# Mutating a helical minibinder against a DUF4157 domain protein

A tryptophan, accompanied by a tyrosine, several leucines and a group of arginines, marks the binding site on our target, a DUF4157 domain-containing protein from Chloroflexota. Every structure and binding effect described here is a computational prediction, with no experimental measurement behind it.

Target sequence: MRDLRTWQAESLANLLAGGPVCQHAARYIIRNSVEIGFARQSTAARWTLGGKIELSSAFYSLETDPASPASLGSIVHEATHLEQGAALALTVAGEVGGWRVEYEARRELGRPIGDPHWGAVYTTPEIPTRGDLRQARREMLRITSYRYLIWLLPLQPNLVTRGVEAVQTILWRKSRA

Starting binder: MSDEEFKDILKRLKILVPLFTILAFLLNAFSLKLQEVIEYIEKGDEEQIMKIIYQIMETTDLIDEVLDKIEEEIKKIQ

Co-folded model of the target and the binder:
């Protein structure tokens, strides 16, 4: 039975063996001592204000192949949000970034996402207008419906999301003391 | 504080008060729509769920615009 530390190390090795997007995520996780674990939740993965990545225990476990493109793509997605910071990560713009990076990571790992709505999100301009973000949000909803709570997020960073990032900074510092 | 600095603060507050009033109205509308969508989720009426979600997104877009205006005015106060 593989323990969590070994499972994480193997997953990171598989990301390092990938292309530039996967490698960047792996290096970010290593540099920042990001903990990867499992927790019960409704989505495939999440990030925490304390700087952790949590894969859904409903879909993943220590028995999951650490080379699995699904779990590796989820890890890359959540690492992107940690790197963005909460101010951006808690917005439609931040989610577009996460979806774009996951889409590219899956391509690097040899299991591209074929859904045309994912492709439409991927083509969102790098400096999007509010209209571009509303369209990307619509595409996300076509895949995920109401269960993905994108419809509660602002399009872009605002006073509220920047306030949450200030809290994230404090919590991240405390988790490393 | 100079009289001129105080007059500028009052000018900013006169602009900020109606923005906060609009924000309060939008937050109340958001809360009512959220309550409505929760009821449809419990019923499993997916067509109505999605209809209300699009209304909620319009409200959140307006809230975001008001928050941008509030931040802009606050920055003028330094």
């Amino acid at each position: 039975m593989r323990d969590l530390r070994t499972w994480q190390a193997e997953s990171l090795a598989n990301l390092l063996a990938g292309g530039p997007v996967c490698q960047h995520a792996a290096r970010y996780i290593i540099r920042n001592s990001v903990e990867i674990g499992f927790a019960r939740q409704s989505t495939a993965a999440r990030w925490t204000l304390g700087g952790k990545i949590e894969l859904s225990s409903a879909f993943y476990s220590l028995e999951t192949d650490p080379a699995s493109p699904a779990s590796l793509g989820s890890i890359v997605h959540e690492a992107t949000h940690l790197e963005q910071g909460a101010a951006l990560a808690l917005t439609v713009a931040g989610e577009v970034g996460g979806w774009r990076v996951e889409y590219e990571a899956r391509r690097e790992l040899g299991r591209p996402i074929g859904d045309p709505h994912w492709g439409a999100v991927y083509t969102t301009p790098e400096i999007p207008t509010r209209g571009d973000l509303r369209q990307a949000r619509r595409e996300m909803l076509r895949i995920t419906s109401y269960r993905y709570l994108i419809w509660l997020l602002p399009l872009q960073p605002n006073l509220v999301t920047r306030g949450v990032e200030a809290v994230q900074t404090i919590l991240w510092r405390k988790s490393r003391a | 504080m100079s009289d001129e600095e105080f007059k500028d603060i009052l000018k900013r507050l006169k602009i900020l008060v109606p923005l906060f009033t609009i924000l309060a109205f939008l937050l109340n509308a958001f809360s009512l729509k959220l309550q409505e969508v929760i009821e449809y989720i419990e019923k499993g009426d997916e067509e109505q769920i999605m209809k209300i979600i699009y209304q909620i997104m319009e409200t959140t877009d307006l809230i975001d615009e008001v928050l941008d205006k509030i931040e802009e005015e606050i920055k003028k106060i330094q």

The binder has 78 residues, and every residue named below with a higher number belongs to the target; the rest are the binder's. In the starting model, hydrophobic side chains from both binder helices cover the target's Y146, W151 and L152, while acidic residues on the second helix pair with R130, R137 and R162. Each candidate is made from, and compared with, the best design so far, called the template.

## M57F/D64M

The first candidate, M57F/D64M, has lower predicted affinity than the starting design. In the template, M57 lies against R137, L141 and W151, while D64 forms a salt bridge with R130 and a hydrogen bond with N158. The mutant binder sits differently, with F57 meeting P154, V160 and T161 and M64 finding no lasting partner. Either the rigid ring or the missing carboxylate could explain the shift, and neither mutation is kept.

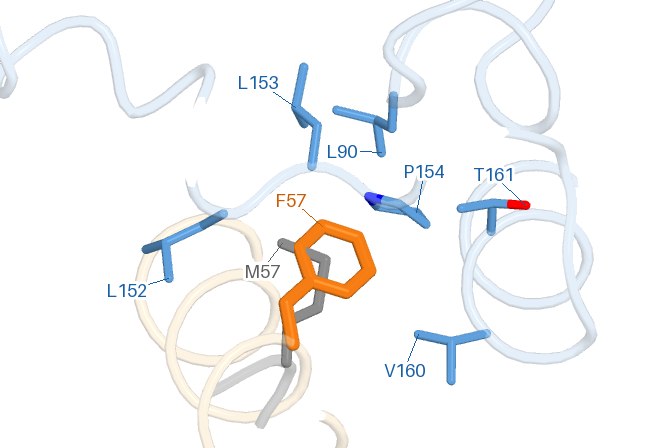
M57F near target L90, L152, L153, P154, V160 and T161 (blue), with the old binder laid onto the new pose, the old side chain gray and the new one orange. These views use one predicted model apiece and draw its polar contacts as dashes; the text goes by what most predictions agree on, which may be fewer bonds.

## I56W

I56W, on the second helix, is predicted to be harmful. Isoleucine rests against W151, and tryptophan reaches both W151 and L152. Elsewhere, binder M50 gains L141 and S145 and Y54 gains L141, but F30 loses L152. The large indole may displace F30, although the contacts do not clearly explain the result. Touching more of the target is no guarantee of a better design, and I56 stays.

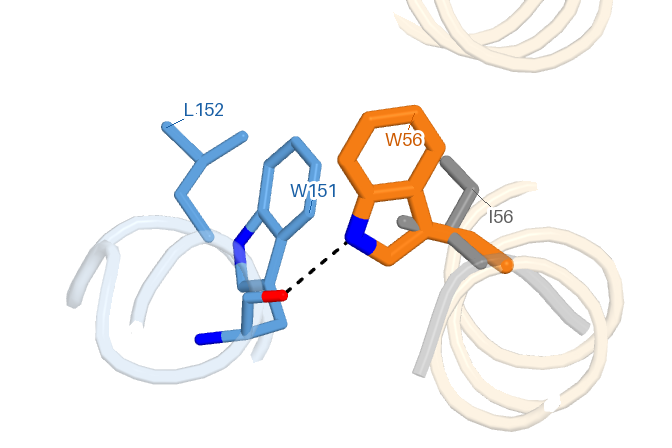
I56W beside target W151 and L152.

## M50Q

With M50Q, predicted affinity falls. The methionine, early in the second helix, leans on the ring of Y146. Glutamine makes no consistent contact, and binder Y54 also loses touch with R138. The two side chains are similar in length, so the likely problem is that a polar amide covers this aromatic surface less well than a thioether. The template keeps M50.

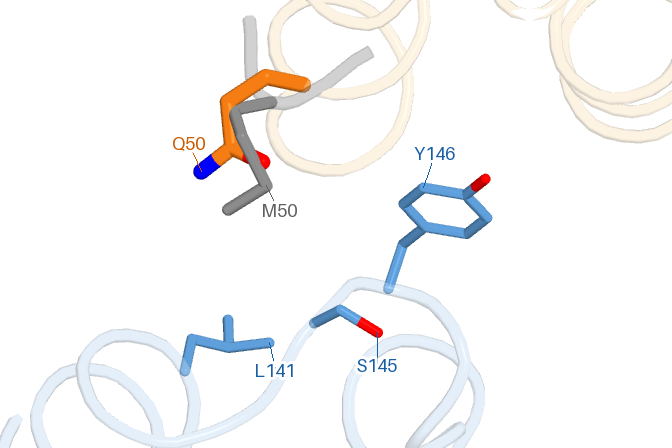
M50Q with target L141, S145 and Y146.

## L34E/I41R/D61G

The combination L34E/I41R/D61G is predicted to be very harmful. In the template, L34 and I41 on the first helix cover W151 and Y146 respectively, and D61 pairs with R137. The candidate cannot be placed reliably on the target. It puts charges at two hydrophobic contacts and trades a salt bridge for glycine, which tends to loosen helices. Any of these could contribute, and all are discarded.

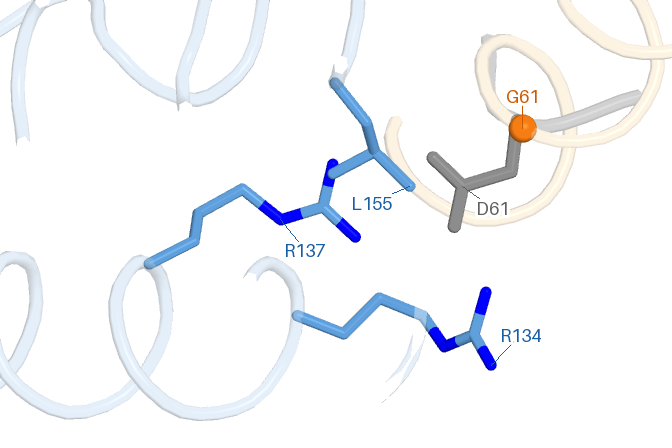
D61G, laid onto the template's pose, with target R134, R137 and L155.

## T60V/D68N

Predicted affinity is higher with T60V/D68N, both on the second helix. T60 only grazes W151 and L153, whereas V60 settles against L152. Valine has threonine's branched shape with a methyl in place of the hydroxyl, which plausibly suits this nonpolar patch. Meanwhile, N68 gives up the salt bridge to R130 and merely brushes R130, P157 and N158, and binder D64 gains contact with P154. This candidate cannot separate the two mutations, and both enter the new template.

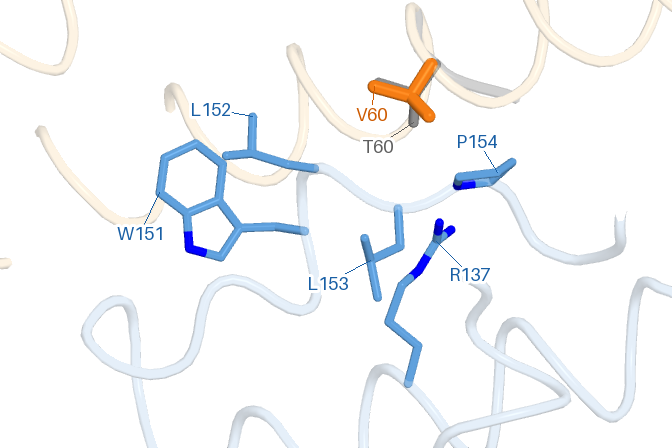
T60V among target R137, W151, L152, L153 and P154.

## F25P

F25P is predicted to be harmless, leaving the design about level with the template. Neither side chain at this first-helix position engages the target consistently, which probably explains the indifference. Proline usually strains a helix, so the result is no assurance about folding stability. With nothing gained, F25 remains.

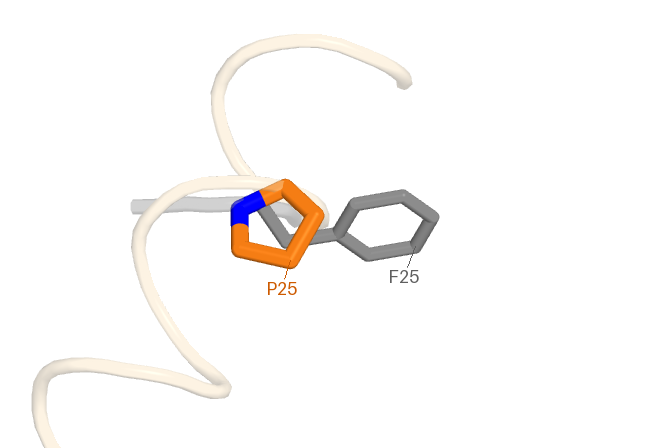
F25P, with no target residue near enough to draw.

## M57V/D64E

The pair M57V/D64E lowers predicted affinity. V57 still meets R137 and W151 but lacks methionine's contact with L141. E64 keeps the R130 salt bridge and the P154 contact, touches L155, and exchanges the hydrogen bond to N158 for bonds to the backbone of L155 and Q156.

Around them, E46 pairs with R147, M50 reaches S145 and I53 reaches L141, while D61 loses L155. The shorter valine may fill its space poorly, or the longer glutamate may crowd D61. Neither is carried forward.

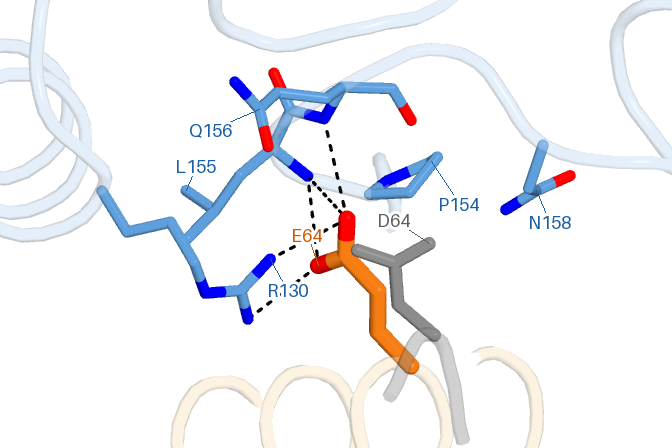
D64E with target R130, P154, L155, Q156 and N158.

## F30Y/D64N

F30Y/D64N is predicted to be harmful. Tyrosine lies against L152 as phenylalanine does, and N64 preserves the P154 contact and the hydrogen bond to N158. The visible loss is the salt bridge to R130, which a neutral amide cannot form. That may be the cost, though the added hydroxyl at position 30 could also matter. The template is unchanged.

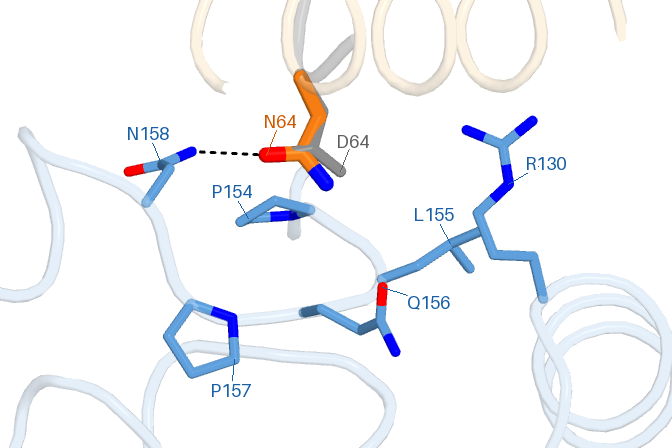
D64N beside target R130 and the loop from P154 to N158.

## I53L

For I53L, predicted affinity is much lower. Both isomers contact Y146 and W151 from the second helix, so the list of partners does not explain the drop. Isoleucine branches closer to the backbone than leucine, and that shape may fit the two aromatic rings more closely. A chemically conservative mutation can have a large modelled effect, and I53 is retained.

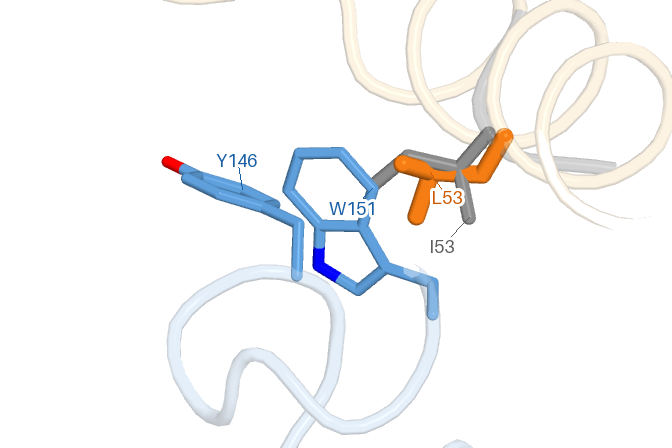
I53L against target Y146 and W151.

## F30R/L34I/D64Q

Together, F30R/L34I/D64Q are predicted to be helpful. On the first helix, R30 lets go of L152, while position 34 switches from W151 to L152 on becoming isoleucine. On the second, Q64 rests against N158 without aspartate's hydrogen bond to it, and the R130 salt bridge and P154 contact also disappear.

I34 may take over the role of F30, but the contacts do not readily account for the gain, and no single mutation can claim it. All three pass into the template.

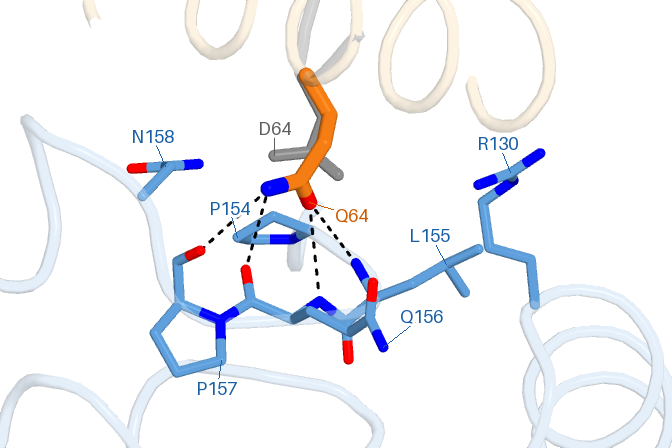
D64Q with target R130 and loop residues P154 to N158.

## V60M

V60M reduces predicted affinity. Valine contacts L152, and the longer methionine extends across L152, L153 and P154. As the only mutation, it suggests that this spot prefers a compact hydrophobic group, perhaps because a long, flexible chain crowds the target loop or is costly to hold still. V60 stays.

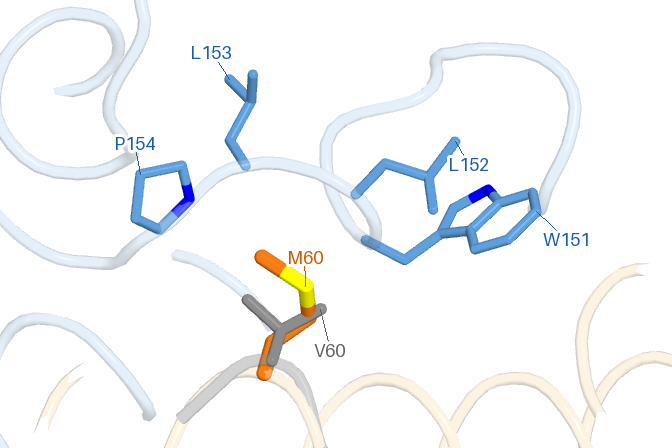
V60M near target W151, L152, L153 and P154.

## E46L/I53P

Predicted affinity drops sharply with E46L/I53P. In the current template, E46 only skims Y146, whereas I53 sits against both Y146 and W151. No dependable binding arrangement emerges for the candidate. Proline is the likelier culprit, since it removes that side chain and a backbone hydrogen bond within the helix, but E46L is not tested alone. Both are dropped.

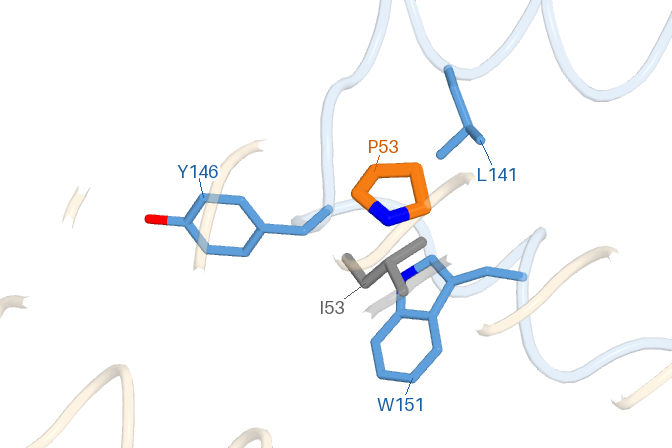
I53P, laid onto the template's pose, with target L141, Y146 and W151.

## E46D/Q64E

The candidate E46D/Q64E is predicted to be harmful. Position 46 remains at the fringe of Y146. Where Q64 touches N158, E64 forms a salt bridge with R130, contacts P154 and L155, and hydrogen bonds to the backbone of L155 and Q156. Binder L67, however, loses N158. That loss, or the cost of stripping water from a carboxylate, might outweigh the new bonds, and D46 may share the blame. The template stands.

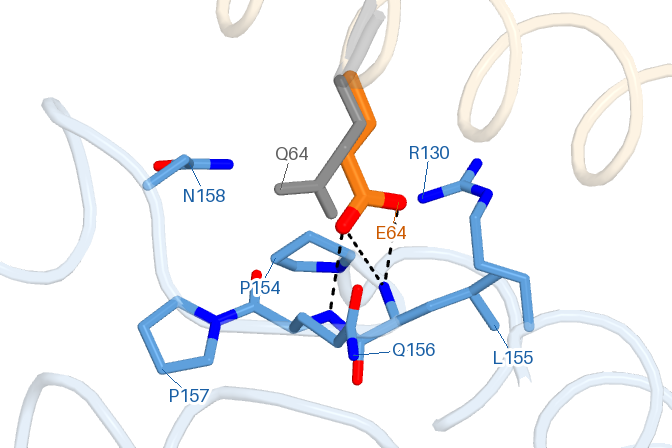
Q64E beside target R130 and the P154 to N158 loop.

## I34L/I53Y

I34L/I53Y gives far lower predicted affinity. The template has I34 on L152 and I53 on Y146 and W151, but the candidate's placement is too uncertain to assign contacts. Earlier templates accommodate leucine at position 34, so suspicion falls mainly on the tyrosine, which may be too bulky beside the target's rings. Neither mutation is adopted.

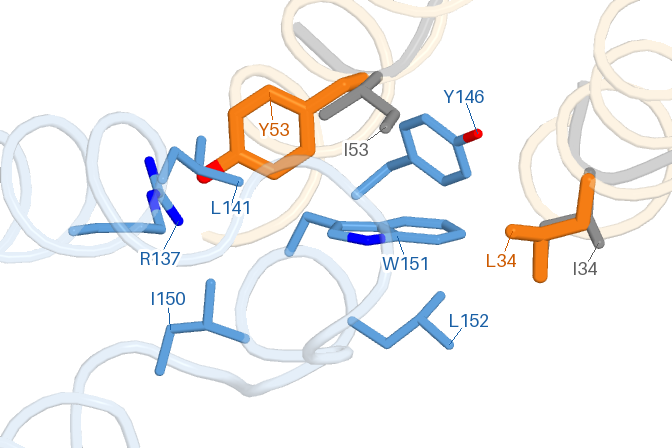
I34L/I53Y, laid onto the template's pose, with target R137, L141, Y146, I150, W151 and L152.

## E46Q/I56A

E46Q/I56A is predicted to be severely harmful. E46 has only a glancing contact with Y146, while I56 helps cover W151, and with both changed the model finds no convincing way to seat the binder. Alanine probably leaves part of the tryptophan uncovered, although an effect of the lost charge at position 46 cannot be excluded. The template keeps both residues.

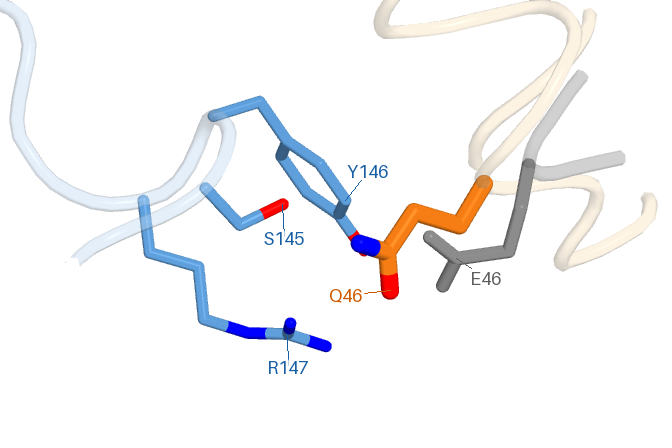
E46Q, laid onto the template's pose, with target S145, Y146 and R147.

## N68D

N68D, which restores the starting residue, raises predicted affinity. Asparagine makes only slight contact with N158, whereas aspartate recovers the salt bridge to R130, and binder Q64 now lies against that arginine too. The side chains are nearly the same size, so charge is the probable reason. This also hints that T60V drove the earlier gain from T60V/D68N, although the surrounding sequence has since changed. D68 joins the template.

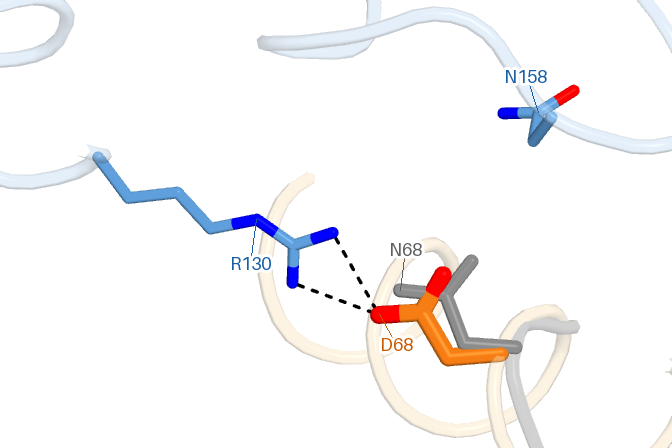
N68D with target R130 and N158.

## The design with F30R/L34I/T60V/D64Q

This last template is the best design overall. It differs from the start by F30R/L34I/T60V/D64Q, its predicted affinity is much higher, and its interface is modelled with confidence.

Final binder: MSDEEFKDILKRLKILVPLFTILAFLLNARSLKIQEVIEYIEKGDEEQIMKIIYQIMETVDLIQEVLDKIEEEIKKIQ

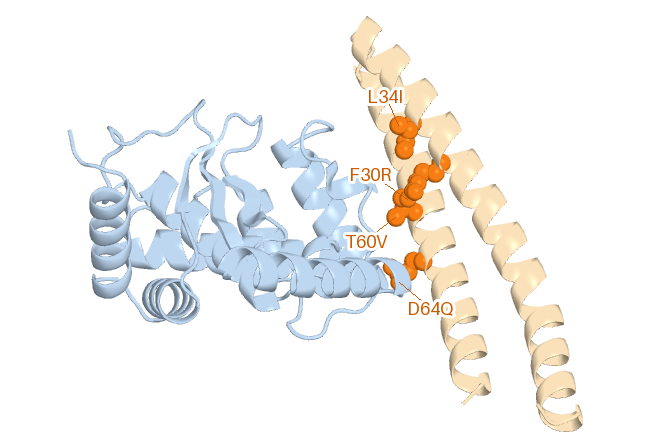
The whole final complex, with the target pale blue, the binder pale orange and the side chains of F30R/L34I/T60V/D64Q as orange spheres.

## What this target wants from a binder

The predictions favor closely fitted aliphatic side chains over the target's hydrophobic patch. Binder I41, I49 and I53 cover Y146; I53, I56 and M57 surround W151; and I34 and V60 meet L152. Single mutations support isoleucine over leucine at 53, isoleucine over tryptophan at 56, valine over methionine at 60, and methionine over glutamine at 50. M57 also reaches R137 and L141, though its replacements are tested only in pairs.

Toward the arginines, the predictions favor acids: D61 pairs with R134 and R137, D68 with R130, and E71 with R162, with the most direct evidence for D68. At position 64, the best design carries a neutral glutamine that touches R130 and hydrogen bonds to the backbone of L155 and Q156, though its own contribution is never isolated. Nearby, binder L67 lies against N158 and V160.

The predictions argue against enlarging or reshaping the isoleucines around W151. With less certainty, because the mutations come in groups, they also disfavor alanine at 56, charges at 34 and 41, and proline or glycine along the binding face of the second helix. Several candidates add contacts yet lose predicted affinity, so side-chain fit appears to matter more here than extra reach.